Designing a minibinder against adenine phosphoribosyltransferase

The target was adenine phosphoribosyltransferase from Alphaproteobacteria.

Target sequence: MNILNSIRIVPDFPKPGINFYDIATLLADPAAWRETIGQMRERIESYRPDMLMGIESRGFLVAAPLAMEMGVGFGMIRKKGKLPGKTLSHKYDLEYGSDVIELQPDLIPQGSNIVLVDDLLATGGTMSAAAKLIEQAGSKVSAGACIIELDGLGGRAKLPCPFEALFSCPA

Starting binder sequence: GKSDREIAREHIAGLREMEREVREMGVAPDLLRQQAALRRRLEGGEFSAEIVAEYARLHREYVRAYYRR

Predicted structure:
Amino acid sequence: MNILNSIRIVPDFPKPGINFYDIATLLADPAAWRETIGQMRERIESYRPDMLMGIESRGFLVAAPLAMEMGVGFGMIRKKGKLPGKTLSHKYDLEYGSDVIELQPDLIPQGSNIVLVDDLLATGGTMSAAAKLIEQAGSKVSAGACIIELDGLGGRAKLPCPFEALFSCPA
Amino acid sequence: GKSDREIAREHIAGLREMEREVREMGVAPDLLRQQAALRRRLEGGEFSAEIVAEYARLHREYVRAYYRR
């Protein structure tokens, strides 16, 4: 089975010149989706994560079944104001301002080994910020992992950790 | 396959669309200038491996700007 053939590419979405890699067609295919999670597990199991952290919103769709497959829990990283209770926040710069991401630190064991999960790596800004946030929580990021890495955007090089992807695709 | 003329027309159309988006961003005047310069070369009839490579480079810069907004 070729998982990549199950990922729909939508040109000029949401803006002209952007190729959107739509995993909805992958999610809807039970055999392809099961294979995807199995391959993601194979890529990251040697990093021996205690927990996975998924980046909102599509990263949750990957992290949750992957964590179940591996027998570990997962936590959420979200934009400011989306998580309840006590949160830890990290502000990071954008071209036109800044953004804030958060996690719930009481869910993360001190010194735990984390793999960060998202569906796609582009410029690496959000995943790099997430890695810093996890470090602030007293844990470490042993790897980042995505289904797709976009070529030529420098995302892998921006990360402070090893990075795994099932596919490298054109931006 | 597509002819050089067809590919050039597609590149011109693509550059016009990206120029609109980059102009709306308002912070990347150098990228906008480069896009317009390449479009004018294509409209003037230039087409070569160099032109195709430059289009790809400017497209990547546009995509980078999109993901850093």

All structures and binding effects described here were computed, and none was measured.

The first variant carried R69Q, at the binder's C-terminal tip, where the arginine only grazed L94 and Y96 of the target. The substitution was predicted to stabilize the complex, and the variant became the running best. The glutamine made just a light contact with Y96, while binder R64 gained a hydrogen bond to the backbone of target G152. The benefit may have come from a small adjustment of the neighboring helix.

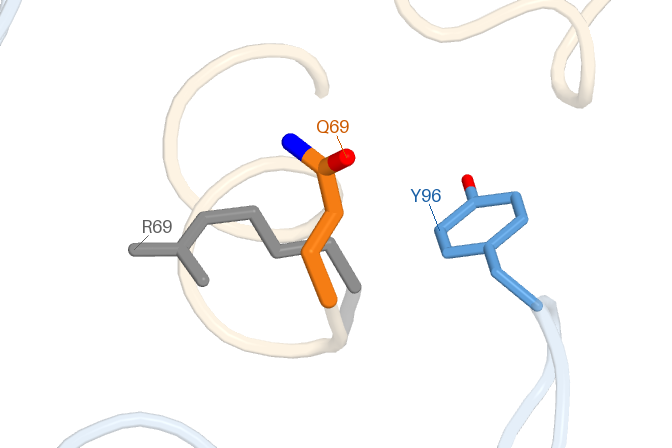
R69Q beside target Y96, with the old side chain in gray, the new one in orange and target residues in blue. Only one of the repeated predictions is pictured each time, with dashes for its possible hydrogen bonds; the discussion ignores those that don't recur across predictions.

Y62M replaced a tyrosine on the binder's helix 3 that lay against the target loop residues P16, G17 and I18 and hydrogen-bonded to the backbone of P16. Predicted binding was far weaker, so the tyrosine stayed. The variant could not be placed on the target with confidence. Methionine has neither a ring nor a side-chain hydrogen-bond donor, and either loss could have been responsible.

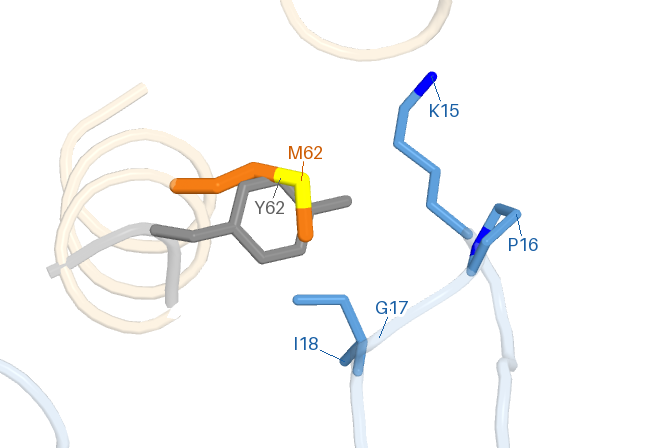
Y62M with target K15, P16, G17 and I18.

Further along helix 3, Y67T changed a tyrosine that rested on target A122, L150 and L153. The modelled interaction became much weaker, and the substitution was dropped. No reliable binding arrangement emerged. Threonine was probably too short to cover the nonpolar patch that the ring had reached, and its branched side chain is also less suited to a helix.

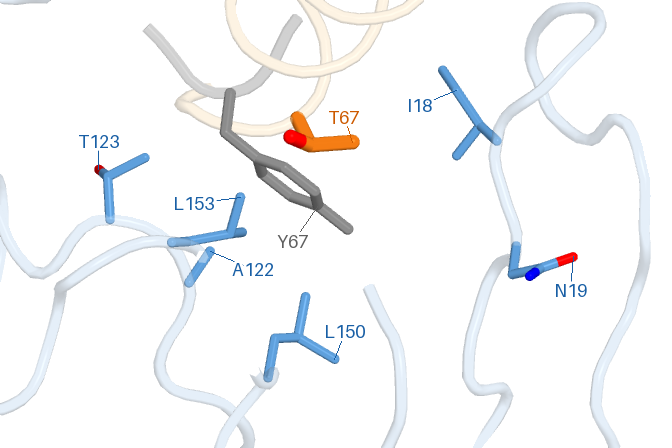
Y67T with nearby target residues, including A122, L150 and L153.

R60M exchanged a helix 3 arginine that touched target G152 for an uncharged side chain. Predicted binding was essentially unchanged, and the running best kept R60. The methionine contacted target A171 instead. One modest contact seemed to have replaced another, suggesting that the positive charge mattered little here.

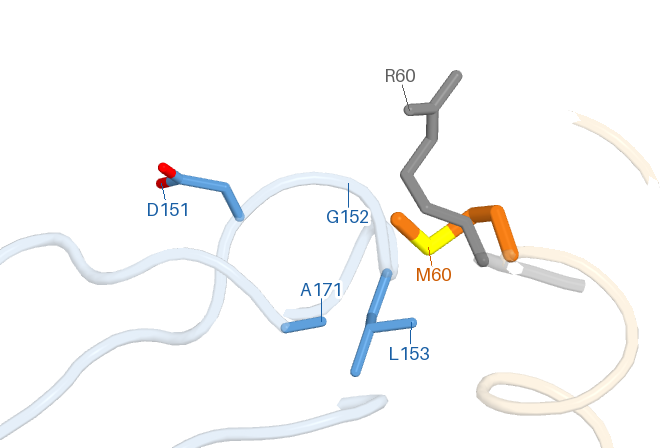
R60M with target D151, G152, L153 and A171.

Y62F removed only the hydroxyl from the binder tyrosine that covered target P16, G17 and I18 and bonded to the P16 backbone. This variant was predicted to bind far more weakly and was set aside. Its position on the target was uncertain. Because the ring was still present, the result pointed to the hydrogen bond as an important part of what the tyrosine supplied.

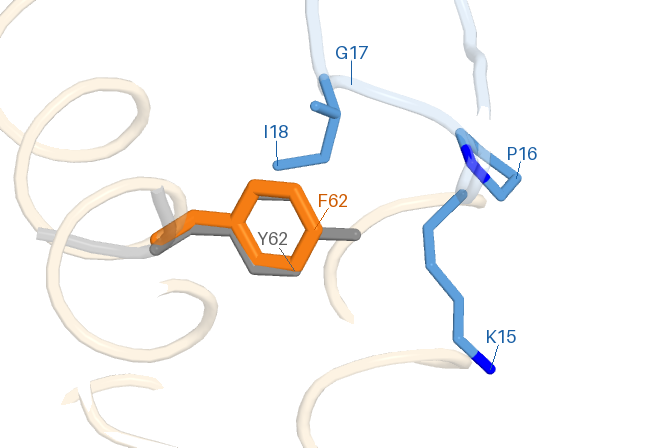
Y62F beside the target loop from K15 to I18.

R68S shortened a side chain at the end of helix 3. The arginine had touched target E95 and T123 and formed a salt bridge with E95, while also lying near the positive charge of target K158. The modelled interaction grew stronger, and R68S joined R69Q in the running best. The serine sat against E95 and Y96, and its backbone hydrogen-bonded to the backbone of Y96. That bond and the relief of charge repulsion plausibly outweighed the lost salt bridge.

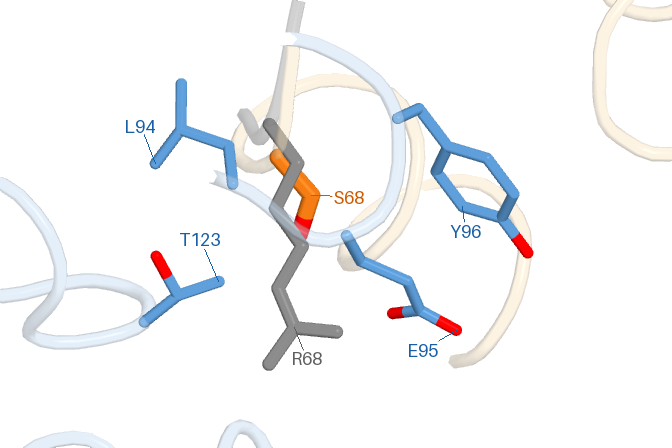
R68S with target L94, E95, Y96 and T123.

The next variant combined H59W and S68H on helix 3. Binder H59 had contacted target G17 and hydrogen-bonded to its backbone, while S68 lay against target E95 and Y96. The pair was predicted to destabilize the complex greatly, and neither substitution was kept. There was no trustworthy model of the new contacts. Both side chains had grown and might have crowded their target loops, but their effects could not be separated.

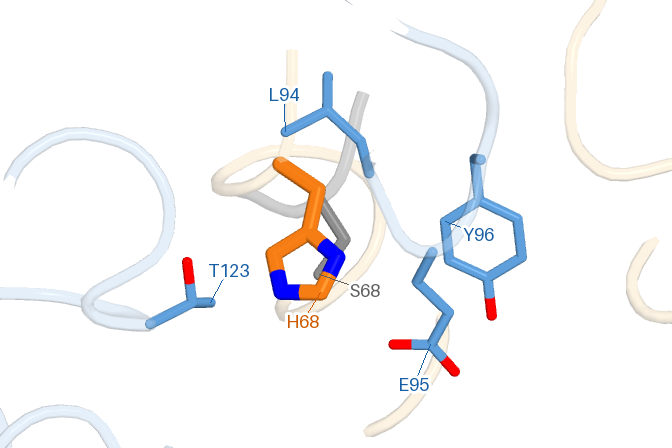
S68H with target L94, E95, Y96 and T123.

On helix 1, E21V replaced a glutamate that formed a salt bridge with target K15 and touched P16. The variant was predicted to bind more tightly and became the running best. The valine packed against both K15 and P16. A proline ring and the hydrocarbon stem of a lysine offer a nonpolar surface, and covering it may have been worth more than a charge pair that had to compete with water.

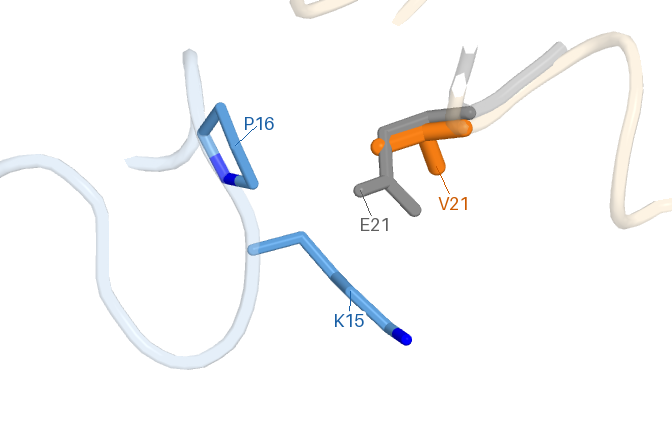
E21V with target K15 and P16.

V27M and H59N were introduced together. V27, in a binder loop, had leaned on target Y96, and H59 had held the backbone of target G17. Predicted binding was much weaker, leaving the running best as it was. The methionine still reached Y96, but the asparagine found no lasting partner. Binder R60 lost target G152 and binder S68 lost target E95, although binder Y67 gained contact with target L153. The missing hydrogen bond at position 59 was a plausible cause, but neither substitution was tested alone.

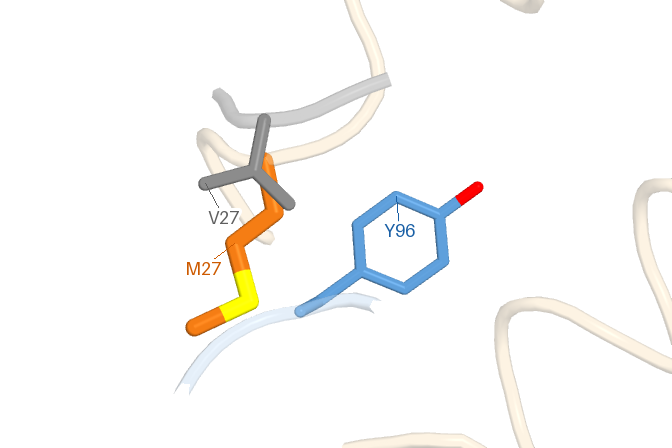
V27M beside target Y96.

S68D put a negative charge where the binder's serine had touched target E95 and shared a backbone hydrogen bond with Y96. The modelled interaction was about as strong as before, and S68 was retained. The aspartate packed against target L94 and Y96 and hydrogen-bonded to T123 and to the backbones of E95 and Y96. Binder E61 gained packing and a hydrogen bond with Y96 but approached the like charge of E95, while binder M25 and V63 lost target Y96 and A171, respectively. The gains and costs apparently cancelled.

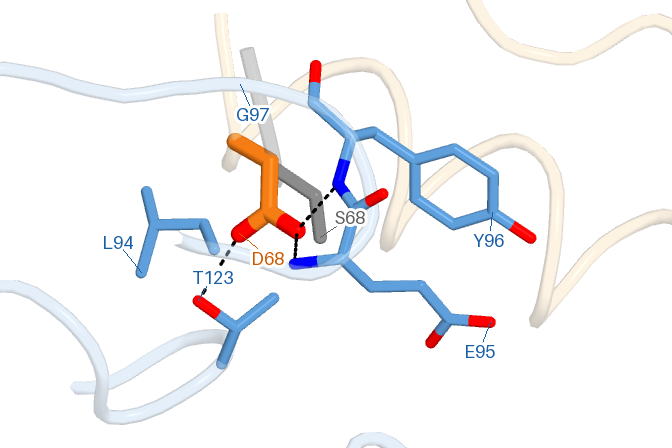
S68D with target L94, E95, Y96, G97 and T123.

H59T and Y66I altered two helix 3 residues facing the same target loop. H59 had bonded to target G17, and Y66 had spread across target P14, K15 and I18. The variant was far inferior by the score and was discarded. It gave no dependable bound structure. Two branched side chains in place of two rings may have loosened the hold on this loop or strained the helix, with the share of each unknown.

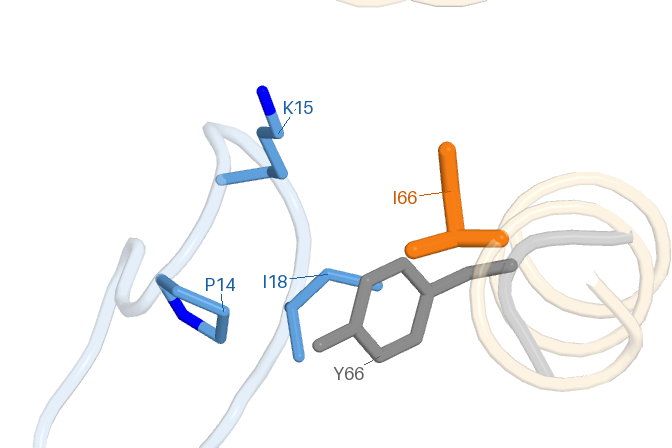
Y66I, laid onto the earlier design's pose, with target P14, K15 and I18.

V27K was paired with V63A. The binder's loop valine had touched target Y96, and V63 on helix 3 had contacted target I18, L153 and A171. Predicted binding hardly moved, so neither was carried forward. The lysine kept the packing on Y96 and added a hydrogen bond to its backbone, whereas the alanine only brushed the former partners of V63. Binder Y67 gained target L153, but binder V21 and H59 lost their packing on target K15 and G17, respectively. A gain at one position may have masked a loss at the other.

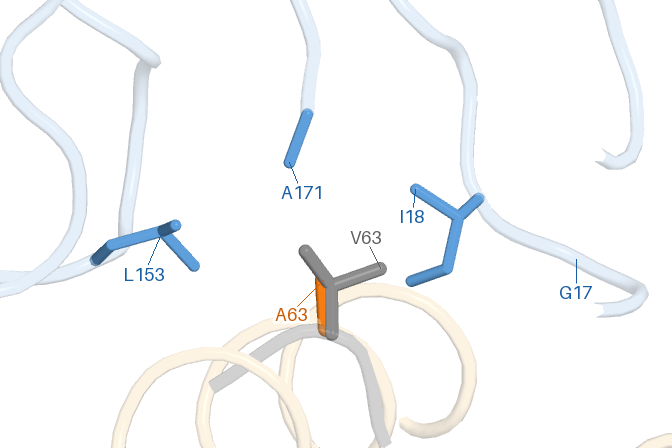
V63A with target G17, I18, L153 and A171.

Y62E placed a carboxylate where the binder's tyrosine met target P16, G17 and I18. It was predicted to destabilize the complex severely, and Y62 remained. The new contacts could not be modelled reliably. A charged glutamate cannot donate a hydrogen bond to the carbonyl of P16, and it probably suited the nonpolar surroundings poorly as well.

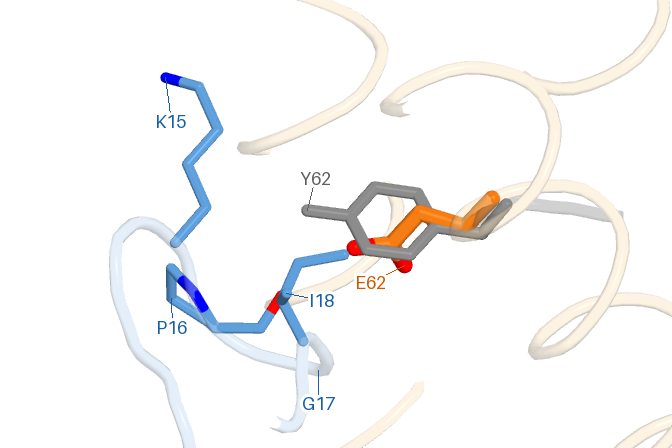
Y62E with target K15, P16, G17 and I18.

Another variant joined E17G to V27K. Binder E17, on helix 1, had rested against target P16, and V27 against target Y96. Predicted binding was stronger, and both substitutions entered the running best. The glycine scarcely reached P16, and the lysine again packed on Y96 and bonded to its backbone. Binder H59 stopped packing on target G17 but kept its hydrogen bond. The lysine's new bond, the extra room beside P16, or both could have explained the gain.

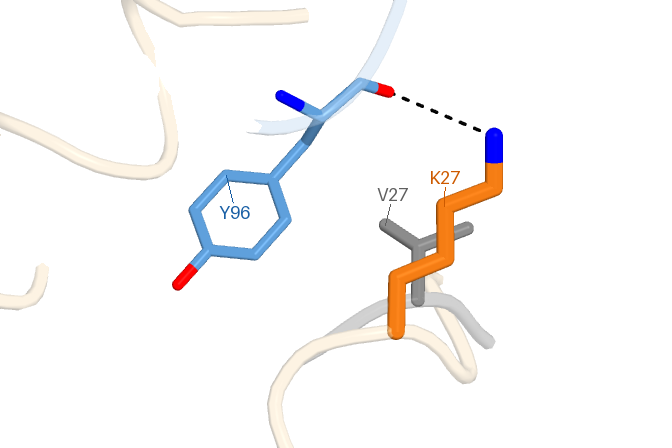
V27K beside target Y96.

G17Y put a large ring on the binder's helix 1, where glycine had only skimmed target P16. The variant was predicted to bind much more weakly, and the glycine was kept. The tyrosine did pack against P16, but binder V21 lost its contact with target K15. Bulk here may have disturbed the seating of helix 1, although the contacts alone did not explain so large an effect.

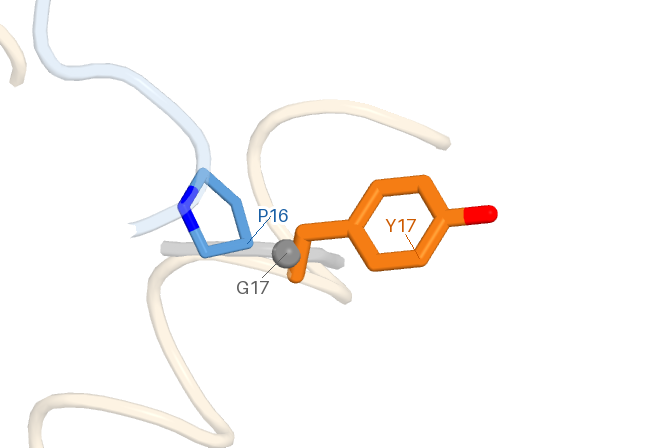
G17Y in the binder, beside target P16.

Y62H offered a smaller, polar ring in place of the binder tyrosine that covered target P16, G17 and I18 and bonded to the P16 backbone. Predicted binding stayed about level, and the running best kept its tyrosine. The histidine preserved the hydrogen bond while packing only on target G17, and binder H59 regained its own packing there. Since methionine, phenylalanine and glutamate had all fared badly, a suitably placed donor seemed to matter more at position 62 than broad contact.

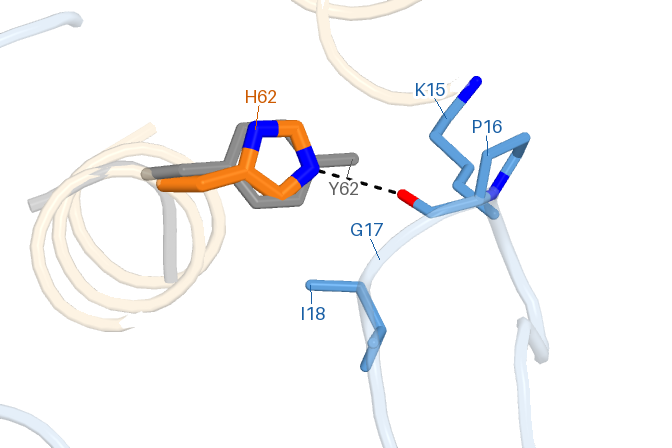
Y62H with target K15, P16, G17 and I18.

The best design overall carried E17G, E21V, V27K, R68S and R69Q. It was predicted to bind far more tightly than the start, and its interface was modelled with confidence.

Final binder sequence: GKSDREIAREHIAGLRGMERVVREMGKAPDLLRQQAALRRRLEGGEFSAEIVAEYARLHREYVRAYYSQ

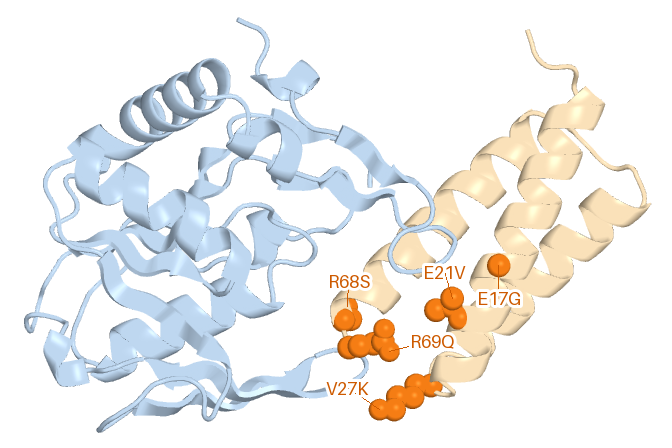
The whole final complex, with the target in pale blue, the binder in pale orange and the side chains that differ from the start as orange spheres.

Overall, the predictions favored a binder that held the target's P14 to I18 loop through backbone hydrogen bonds and close packing. The clearest need was a ring bearing a donor, tyrosine or histidine, at binder position 62. H59 and Y66 also appeared worth keeping, though they were only changed in pairs. On helix 1, the favored side chains were a compact nonpolar valine at 21 and, in company with K27, glycine at 17.

Around target E95 and Y96, the predictions favored a short polar residue at binder position 68, either serine or aspartate, glutamine over arginine at 69, and probably lysine at 27 to bond with the Y96 backbone. The nonpolar patch around target A122 and L150 was better served by a large ring at 67. The changes to avoid were removing the donor at 62, shrinking 67 to threonine, placing a bulky ring at 17 and, less certainly, replacing H59. Salt bridges to target K15 and E95 were dispensable, as predicted binding improved when each was traded for other contacts.